# Reading a Binding Surface: A Small Helical Binder on a Guanylate Kinase-like Domain

## The surface the binder covers

The binder covers a patch of the target where a helix, a run of strand and a second helix lie close together. The first helix offers E53, K57, I60 and H61, a mix of charge and grease. The strands offer the aromatic residues W68, Y70 and Y75. The second helix adds K98 and M103. A binder here has to satisfy broad aromatic surfaces and scattered charges at once.

The target is a guanylate kinase-like domain-containing protein from Absicoccus, and the sequence shown may be one domain of it. Guanylate kinases transfer phosphate from ATP to GMP.

Target sequence: MSLIVLCGYSGSGKTTIANVLQEKYGYHRIITYTTRPKREQEVNGKDYHFISEEEFKQMIHQDFFFEWTYFNDAYYGSLKRDYQQEKAVVILDPTGVKKIVEMDPDCMVFELCISKELAIKRLKQRKENIEKRRCKDEEAFAQLNSLRNRIILIPIEENDTVEDVVKKIKKKRIIKV

The binder is a minibinder of 63 residues, and two of its helices face the target.

Starting binder sequence: QSEAFRRLFQQVRLNAEENPTPKLLRDLMAIARAVEKETEDPDIKRQARSAYRFVRRILRKNQ

Co-folded model of the target and the binder:
């Protein structure tokens, strides 16, 4: 099974890259289950599978999850059955990245690396709470310092197209394979 | 079957260490207890008890 794991700060373009991998390159999109409340702009089954905490804990008990974590007063997890695809892409936060590396040592993890200035620019365009998002990202991504040799850095330049970024990912996969 | 529960209890231990909040730790202890109670496999019972005690130790240290 060929698995692409994407991570990166808010504003790095993870969702857009995952969408292109799904739509143009035939990757199965693994959608995370979460117990946090759905935001108004979010779509159930696309951004996350939003379920109750009771349902999530029952699924843990039944061993349905390939990986799961507790972060910011909510559970997050992805199902074992979603990893039974020929090729797949999943977006994970740093805690999820640490868990998936432990559980699948052969997975490939790509961090989309974007400058602070560019990330802030994109967050303003989306009317996000910039300071809160940056603070949480800095805290969370510090966890990955111990995994530097397992994480493939993909630099995101201001003039990169989505296809430019996808080509960087595919090139790094070939060299590492 | 014993291998599947080994992965579950590995995840329980990892989450307990990564996020030792009282709520999570109590949830994890309840999950371990439920597995121990429902299984008839002595190896799985042993793994569940071990995971429960591990999580409880973290909860006590963080109180």
């Amino acid at each position: 099974m060929s698995l692409i794991v994407l991570c990166g700060y808010s504003g790095s373009g993870k969702t857009t890259i995952a969408n292109v991998l799904q739509e143009k390159y035939g990757y199965h999109r693994i959608i995370t289950y979460t117990t946090r409340p759905k935001r108004e702009q979010e779509v159930n089954g696309k951004d996350y599978h939003f379920i109750s905490e009771e349902e999530f804990k029952q699924m843990i008990h039944q061993d349905f999850f390939f990986e799961w974590t507790y972060f910011n007063d909510a559970y997050y997890g992805s199902l074992k059955r979603d990893y039974q695809q020929e090729k797949a892409v999943v977006i994970l936060d740093p805690t999820g990245v640490k868990k998936i590396v432990e559980m699948d040592p052969d997975c490939m993890v790509f961090e989309l690396c974007i400058s602070k200035e560019l990330a802030i620019k994109r967050l303003k365009q989306r009317k996000e709470n910039i300071e809160k998002r940056r603070c949480k990202d800095e805290e969370a991504f510090a966890q990955l310092n111990s995994l530097r040799n397992r994480i493939i850095l993909i630099p995101i330049e201001e003039n990169d197209t989505v296809e430019d970024v996808v080509k960087k990912i595919k090139k790094k996969r070939i060299i590492k394979v | 079957q014993s291998e599947a529960f080994r992965r579950l209890f590995q995840q329980v231990r990892l989450n307990a260490e990564e996020n030792p909040t009282p709520k999570l730790l109590r949830d994890l202890m309840a999950i371990a207890r439920a597995v121990e109670k429902e299984t008839e496999d002595p190896d799985i019972k042993r793994q569940a008890r071990s995971a429960y005690r591990f999580v409880r130790r973290i909860l006590r240290k963080n109180q």

In the starting model, binder residues Q11, V12, N15 and L28 gather around the target's W68. L24 rests against Y70 and Y75. Binder K23 pairs with E53, D27 with K57, and E18 with K98. L8 and I31 lean on I60, while V35 and E38 meet H61.

Every structure and every outcome below is computed, not measured, so experiments could disagree. Each variant is compared with the reference, meaning the best design so far. Try to answer each question before reading on.

## Helix 2 against Y70 and Y75

Does the L24→W variant bind the target less well than the reference?

Result: Yes, much less well, by prediction. L24 sits on the binder's helix 2, where its side chain nestles against the target's Y70 and Y75. With tryptophan there, the model cannot settle on a placement for the binder, so no new contacts can be read. Tryptophan is much bulkier than leucine, and probably too large for this spot. The reference stays as it was.

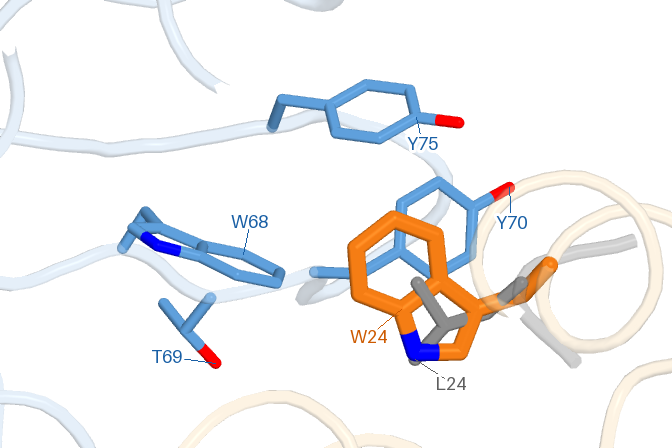
L24→W near target residues W68, T69, Y70 and Y75, with the old side chain in gray, the new one in orange and the target's residues in blue. The close-ups each come from a single predicted structure, whose polar contacts are dashed; the text counts only contacts that most of the models share.

Suppose L24→R were introduced into the binder instead. What would happen to its binding?

Result: It would probably weaken greatly. The same leucine contacts with Y70 and Y75 are at stake, and again the model finds no dependable placement. Arginine is long and charged, which likely suits this aromatic pair less well than a compact, greasy side chain. The reference is unchanged.

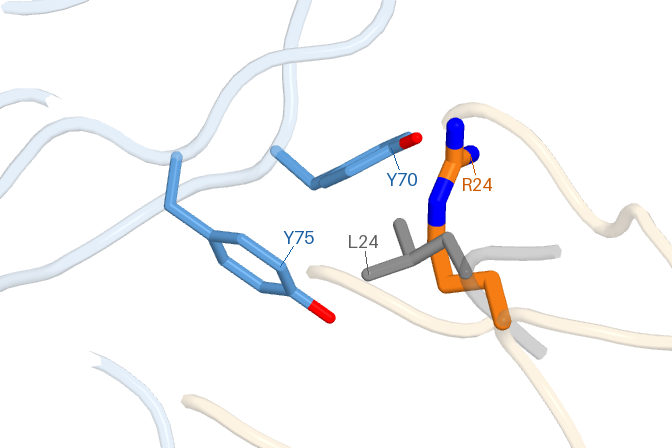
L24→R near target residues Y70 and Y75.

## Helix 1 between I60 and M103

Is the L8→F variant going to bind the target worse?

Result: No, about equally, according to the model. L8 lies on helix 1 and touches the target's I60. Phenylalanine keeps that contact and adds one with D63, while the binder's N19 also comes to rest on Y70. Both side chains are apolar, which may be why the swap is tolerated. The extra contacts bring no predicted gain, and the reference keeps its leucine.

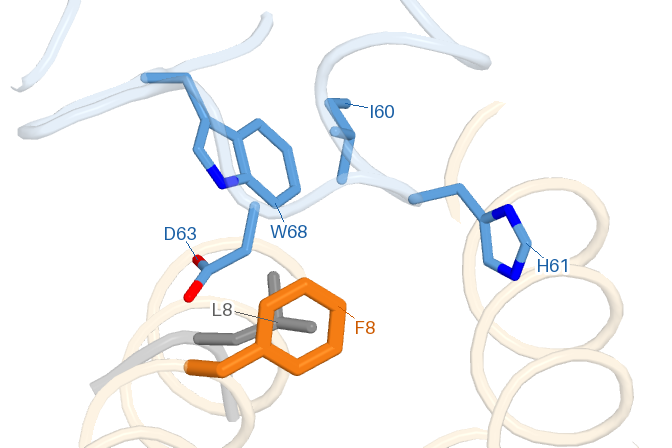
L8→F near target residues I60, H61, D63 and W68.

Does the Q11→I variant bind the target less well than the reference?

Result: No, just as well, as far as the prediction can tell. Q11, also on helix 1, hydrogen-bonds to W68, both to its side chain and to its backbone, and lies against W68 and M103. Isoleucine cannot make the side-chain hydrogen bonds but keeps both apolar contacts. Nearby, R7 gains F66 and L8 loses I60. Perhaps these changes roughly cancel. The reference keeps Q11.

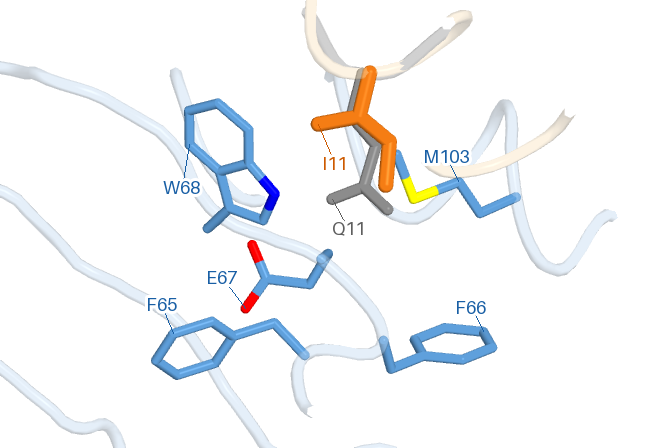
Q11→I near target residues F65, F66, E67, W68 and M103.

## The W68 face and the charged first helix

Suppose V12→R/K23→P were introduced into the binder. What would happen to its binding?

Result: It would probably weaken greatly. In the reference, V12 on helix 1 sits against the target's W68, and K23 on helix 2 forms a salt bridge with E53, though it also lies near the like-charged K57. The modelled variant has no trustworthy placement. Arginine brings charge to an apolar contact, and proline removes the lysine's charge and can disturb a helix, so either mutation could be to blame. The pair does not say which, and neither is kept.

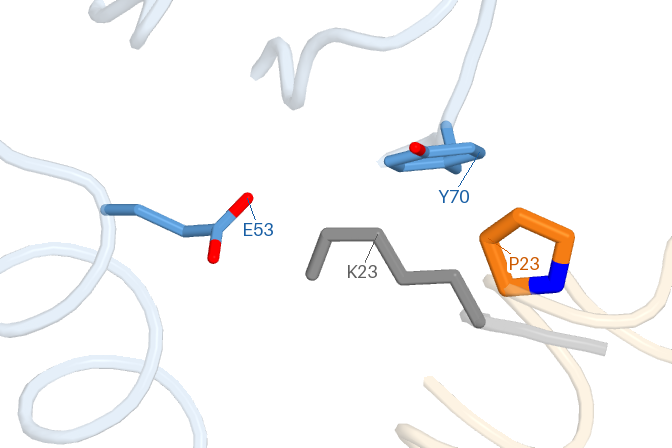
K23→P near target residues E53 and Y70, with the variant laid onto the earlier design's pose.

Is the D27→R variant going to bind the target worse?

Result: Yes, far worse, the model predicts. D27 is on helix 2, where it forms a salt bridge with the target's K57 and hydrogen-bonds to Y75, despite having the like-charged E53 close by. For the arginine variant, no placement can be trusted. A positive side chain would face K57 with matching charge, a likely reason for the loss. The reference keeps D27.

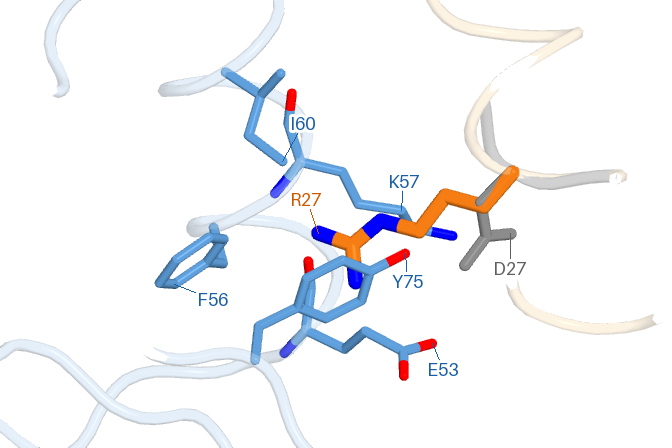
D27→R near target residues E53, F56, K57, I60 and Y75, with the variant laid onto the earlier design's pose.

## The two ends of helix 1, and H61

Does the F5→R/E18→N variant bind the target less well than the reference?

Result: No, it is predicted to bind better. F5, early in helix 1, has no lasting contact with the target, whereas R5 hydrogen-bonds to the backbone of H61. Near the helix's other end, E18 gives up its salt bridge with K98, and N18 finds no stable partner. L8 also loses I60. The new hydrogen bond may help, but the mutations came together, so the credit cannot be divided. Both carry forward into a new reference.

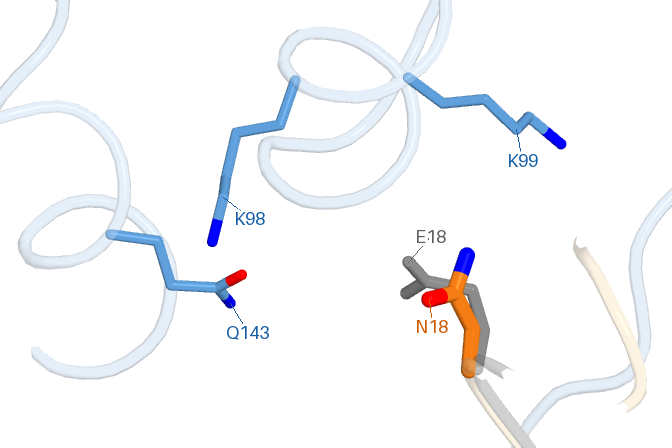
E18→N near target residues K98, K99 and Q143.

Suppose V35→I were introduced into the binder. What would happen to its binding?

Result: It would likely improve. V35 is on helix 2, and in the current reference it only grazes the target's H61. Isoleucine, slightly larger and just as greasy, makes a fuller contact with H61, which plausibly contributes to the gain. Elsewhere, R7 meets F66, L8 meets D63, and Q11 hydrogen-bonds to the backbone of W68. I35 joins R5 and N18 in the reference.

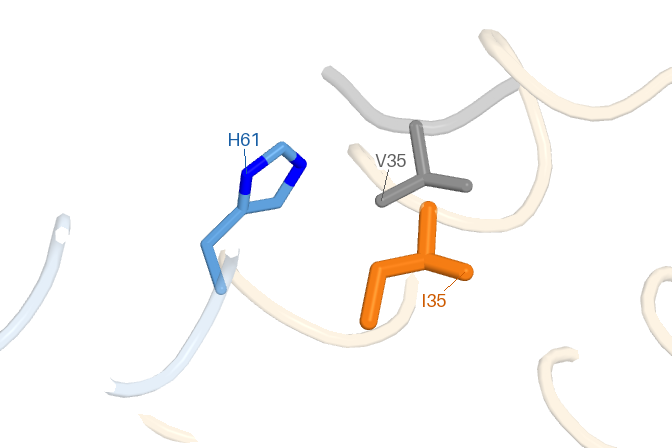
V35→I near target residue H61.

## E53, Y70 and the edges around them

Is the L8→F/K23→L variant going to bind the target worse?

Result: Yes, far worse in the prediction. F8 touches both I60 and D63, where L8 now reaches only D63. But L23 drops the salt bridge with E53 and just brushes Y70. On helix 1, R7 loses F66, while Q11 and V12 lose their contacts with W68. L8→F alone was neutral in an earlier reference, so suspicion falls on losing the lysine's charge, though the pair cannot prove it. Neither mutation is kept.

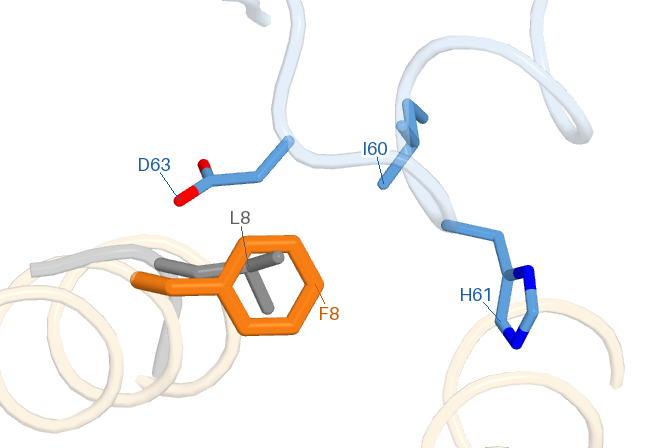
L8→F near target residues I60, H61 and D63.

Does the R5→Y/L24→N variant bind the target less well than the reference?

Result: Yes, much less well, by prediction. R5 hydrogen-bonds to the backbone of H61, and L24 covers Y70 and Y75. With both replaced, the model offers no reliable placement. Asparagine is smaller and more polar than leucine, a poor match for two aromatic rings, but the tyrosine may matter too. The reference retains R5 and L24.

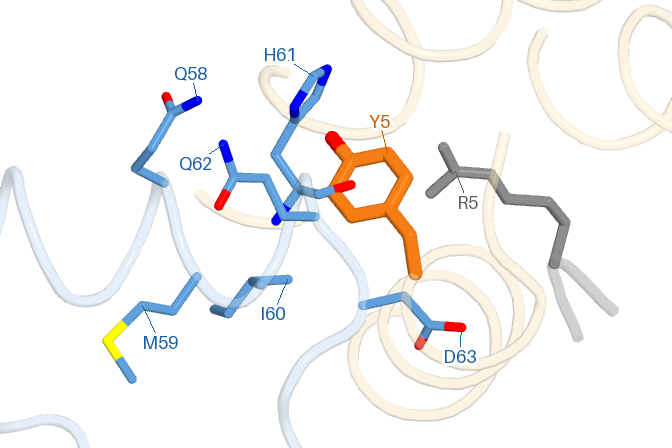
R5→Y near target residues Q58, M59, I60, H61, Q62 and D63, with the variant laid onto the earlier design's pose.

Suppose K23→R/E38→N were introduced into the binder. What would happen to its binding?

Result: It would probably weaken greatly. R23 keeps the salt bridge with E53 and even gains a hydrogen bond to Y70. N38, however, loses the hydrogen bond that E38 makes to H61 from helix 2. The shorter asparagine may simply fail to reach, yet one lost contact hardly accounts for so large a drop, and the two mutations are not separated. The reference does not change.

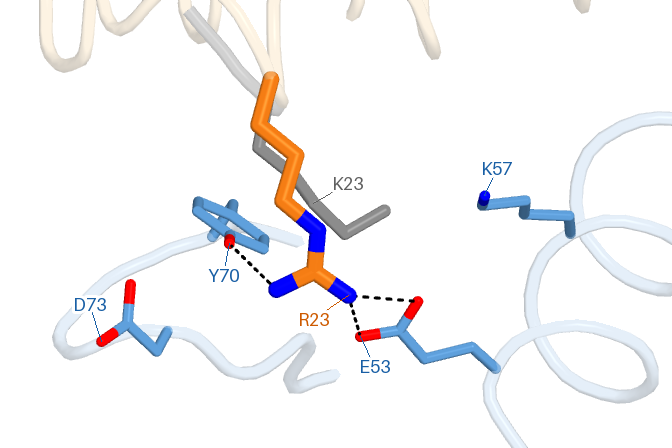
K23→R near target residues E53, K57, Y70 and D73.

## The middle of helix 1 and the target's second helix

Is the L14→W variant going to bind the target worse?

Result: No, far better, the model predicts. L14, halfway along helix 1, has no lasting contact with the target. W14 lies against T69, T95, K98, K99 and E102, and hydrogen-bonds to E102. Q11 also reaches K99, and N18 now hydrogen-bonds to K98. The costs are R7's contact with F66 and a hydrogen bond from N15 to T69. The large aromatic side chain probably pays off by covering surface that leucine left bare. W14 enters the reference.

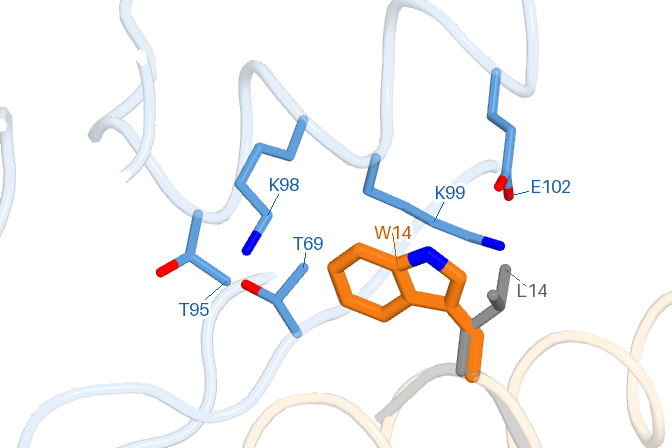
L14→W near target residues T69, T95, K98, K99 and E102.

## K57 and its neighbours

Does the D27→S variant bind the target less well than the reference?

Result: Yes, less well, the prediction says. D27's salt bridge with K57 and hydrogen bond to Y75 give way to a single hydrogen bond from S27 to K57. Meanwhile K23 picks up a salt bridge with D73 and no longer crowds K57. Serine is small and uncharged, so it probably cannot replace what aspartate offers the lysine. D27 stays in the reference.

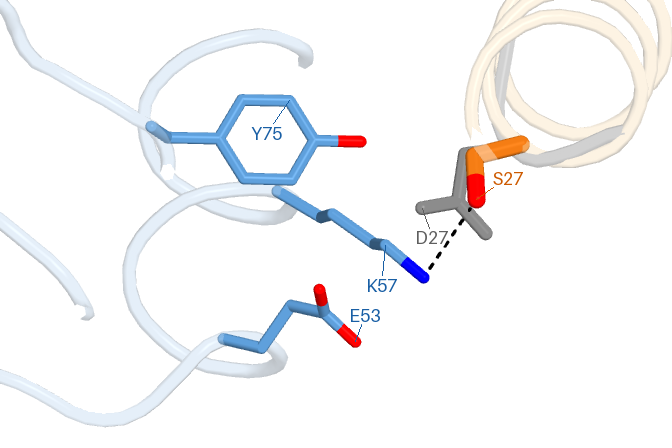
D27→S near target residues E53, K57 and Y75.

## Around H61 and D63

Suppose A34→E were introduced into the binder. What would happen to its binding?

Result: Probably little change at all. A34, on helix 2, makes only a light contact with the target's H61, and E34 does no more. With so little touching the target before or after, the near-equal prediction is unsurprising. The reference keeps its alanine.

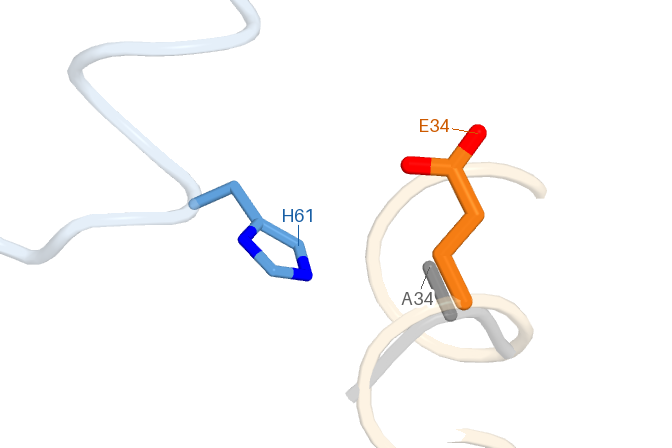
A34→E near target residue H61.

Is the L8→E variant going to bind the target worse?

Result: Yes, far worse, as modelled. L8 rests against D63 in the reference, and with glutamate the binder's placement is no longer dependable. Glutamate swaps an apolar side chain for a negative one beside a target residue that is itself negative, a likely source of trouble. L8 remains.

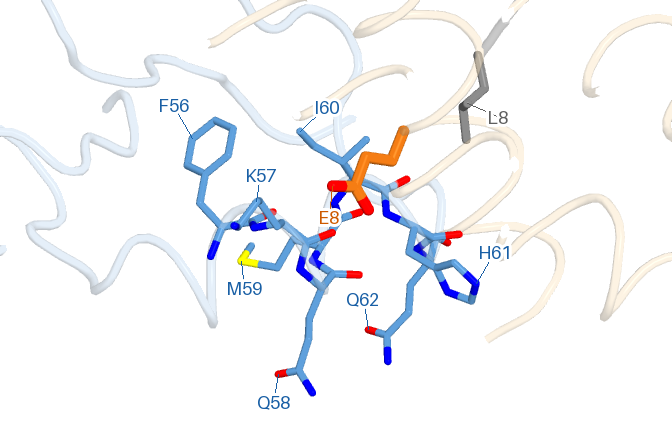
L8→E near target residues F56, K57, Q58, M59, I60, H61 and Q62, with the variant laid onto the earlier design's pose.

Does the A34→I variant bind the target less well than the reference?

Result: No, about as well, by prediction. Unlike alanine, I34 settles firmly against H61, yet the ranking hardly moves. The contacts do not explain why this added apolar touch brings no benefit. The reference again keeps A34.

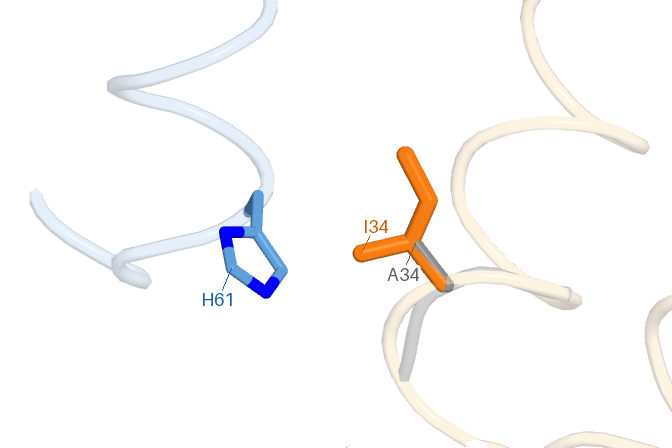
A34→I near target residue H61.

## Positions 14 and 18 beside K98 and K99

Suppose W14→Q/N18→D were introduced into the binder. What would happen to its binding?

Result: It would probably weaken. Q14 keeps only a faint touch on K99 in place of tryptophan's broad contacts and its hydrogen bond to E102. D18 loses the hydrogen bond to K98 and also just skims K99. Q11 lets go of K99 and the backbone of W68, though I31 gains H61. Glutamine's smaller, polar side chain probably covers less here, but the share owed to each mutation is unknown. W14 and N18 stay.

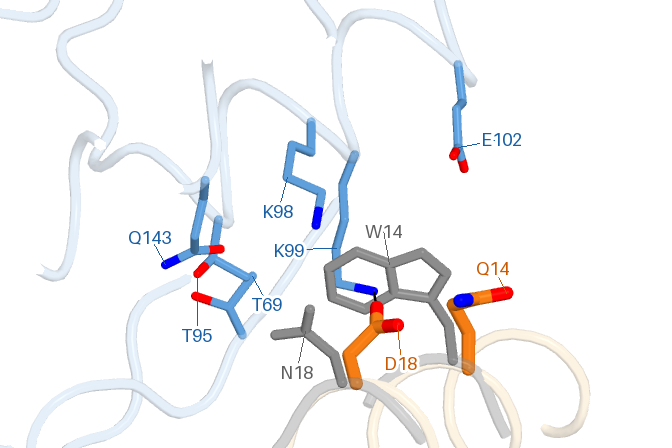
W14→Q/N18→D near target residues T69, T95, K98, K99, E102 and Q143.

## The design that emerges

The best predicted design carries F5→R, E18→N, V35→I and L14→W, and it ranks far above the starting binder in the computation.

Final binder sequence: QSEARRRLFQQVRWNAENNPTPKLLRDLMAIARAIEKETEDPDIKRQARSAYRFVRRILRKNQ

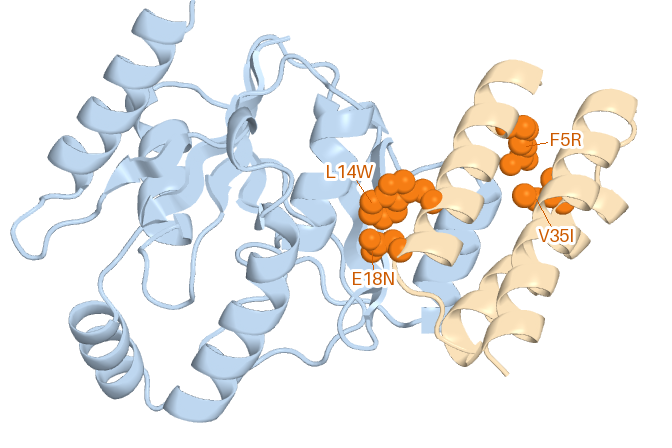
The whole final complex, with the target in pale blue, the binder in pale orange and the side chains that differ from the start as orange spheres.

## What this target wants from a binder

The predictions favor a compact, greasy side chain at position 24, facing Y70 and Y75. Tryptophan and arginine each fare far worse there, and asparagine does too, though it was tried only alongside a change at position 5.

Position 27 favors a negative charge for K57. Serine costs binding and arginine costs far more. Position 23 appears to favor lysine, which pairs with E53. Proline, leucine and arginine all accompany large predicted losses, but always with a second mutation, so that lesson stays tentative.

On helix 1, position 14 favors a large aromatic side chain that can spread over T69, T95, K98, K99 and E102. Position 8 should stay apolar: phenylalanine alone matches leucine, while glutamate is strongly disfavored near D63. Position 11 accepts either glutamine or isoleucine against W68. R5 and N18 belong to an improved pair, but their separate worth is unknown.

Near H61, isoleucine at position 35 is favored over valine, while position 34 seems indifferent to what it carries. N15, N19, L28 and I31 also line the modelled interface, but none was varied, so their importance is only suggested by their contacts.

What to avoid, on these predictions, is charge or excess bulk against Y70 and Y75, positive charge facing K57, and negative charge beside D63. More contact is not a goal in itself, since some added contacts here bring no predicted gain.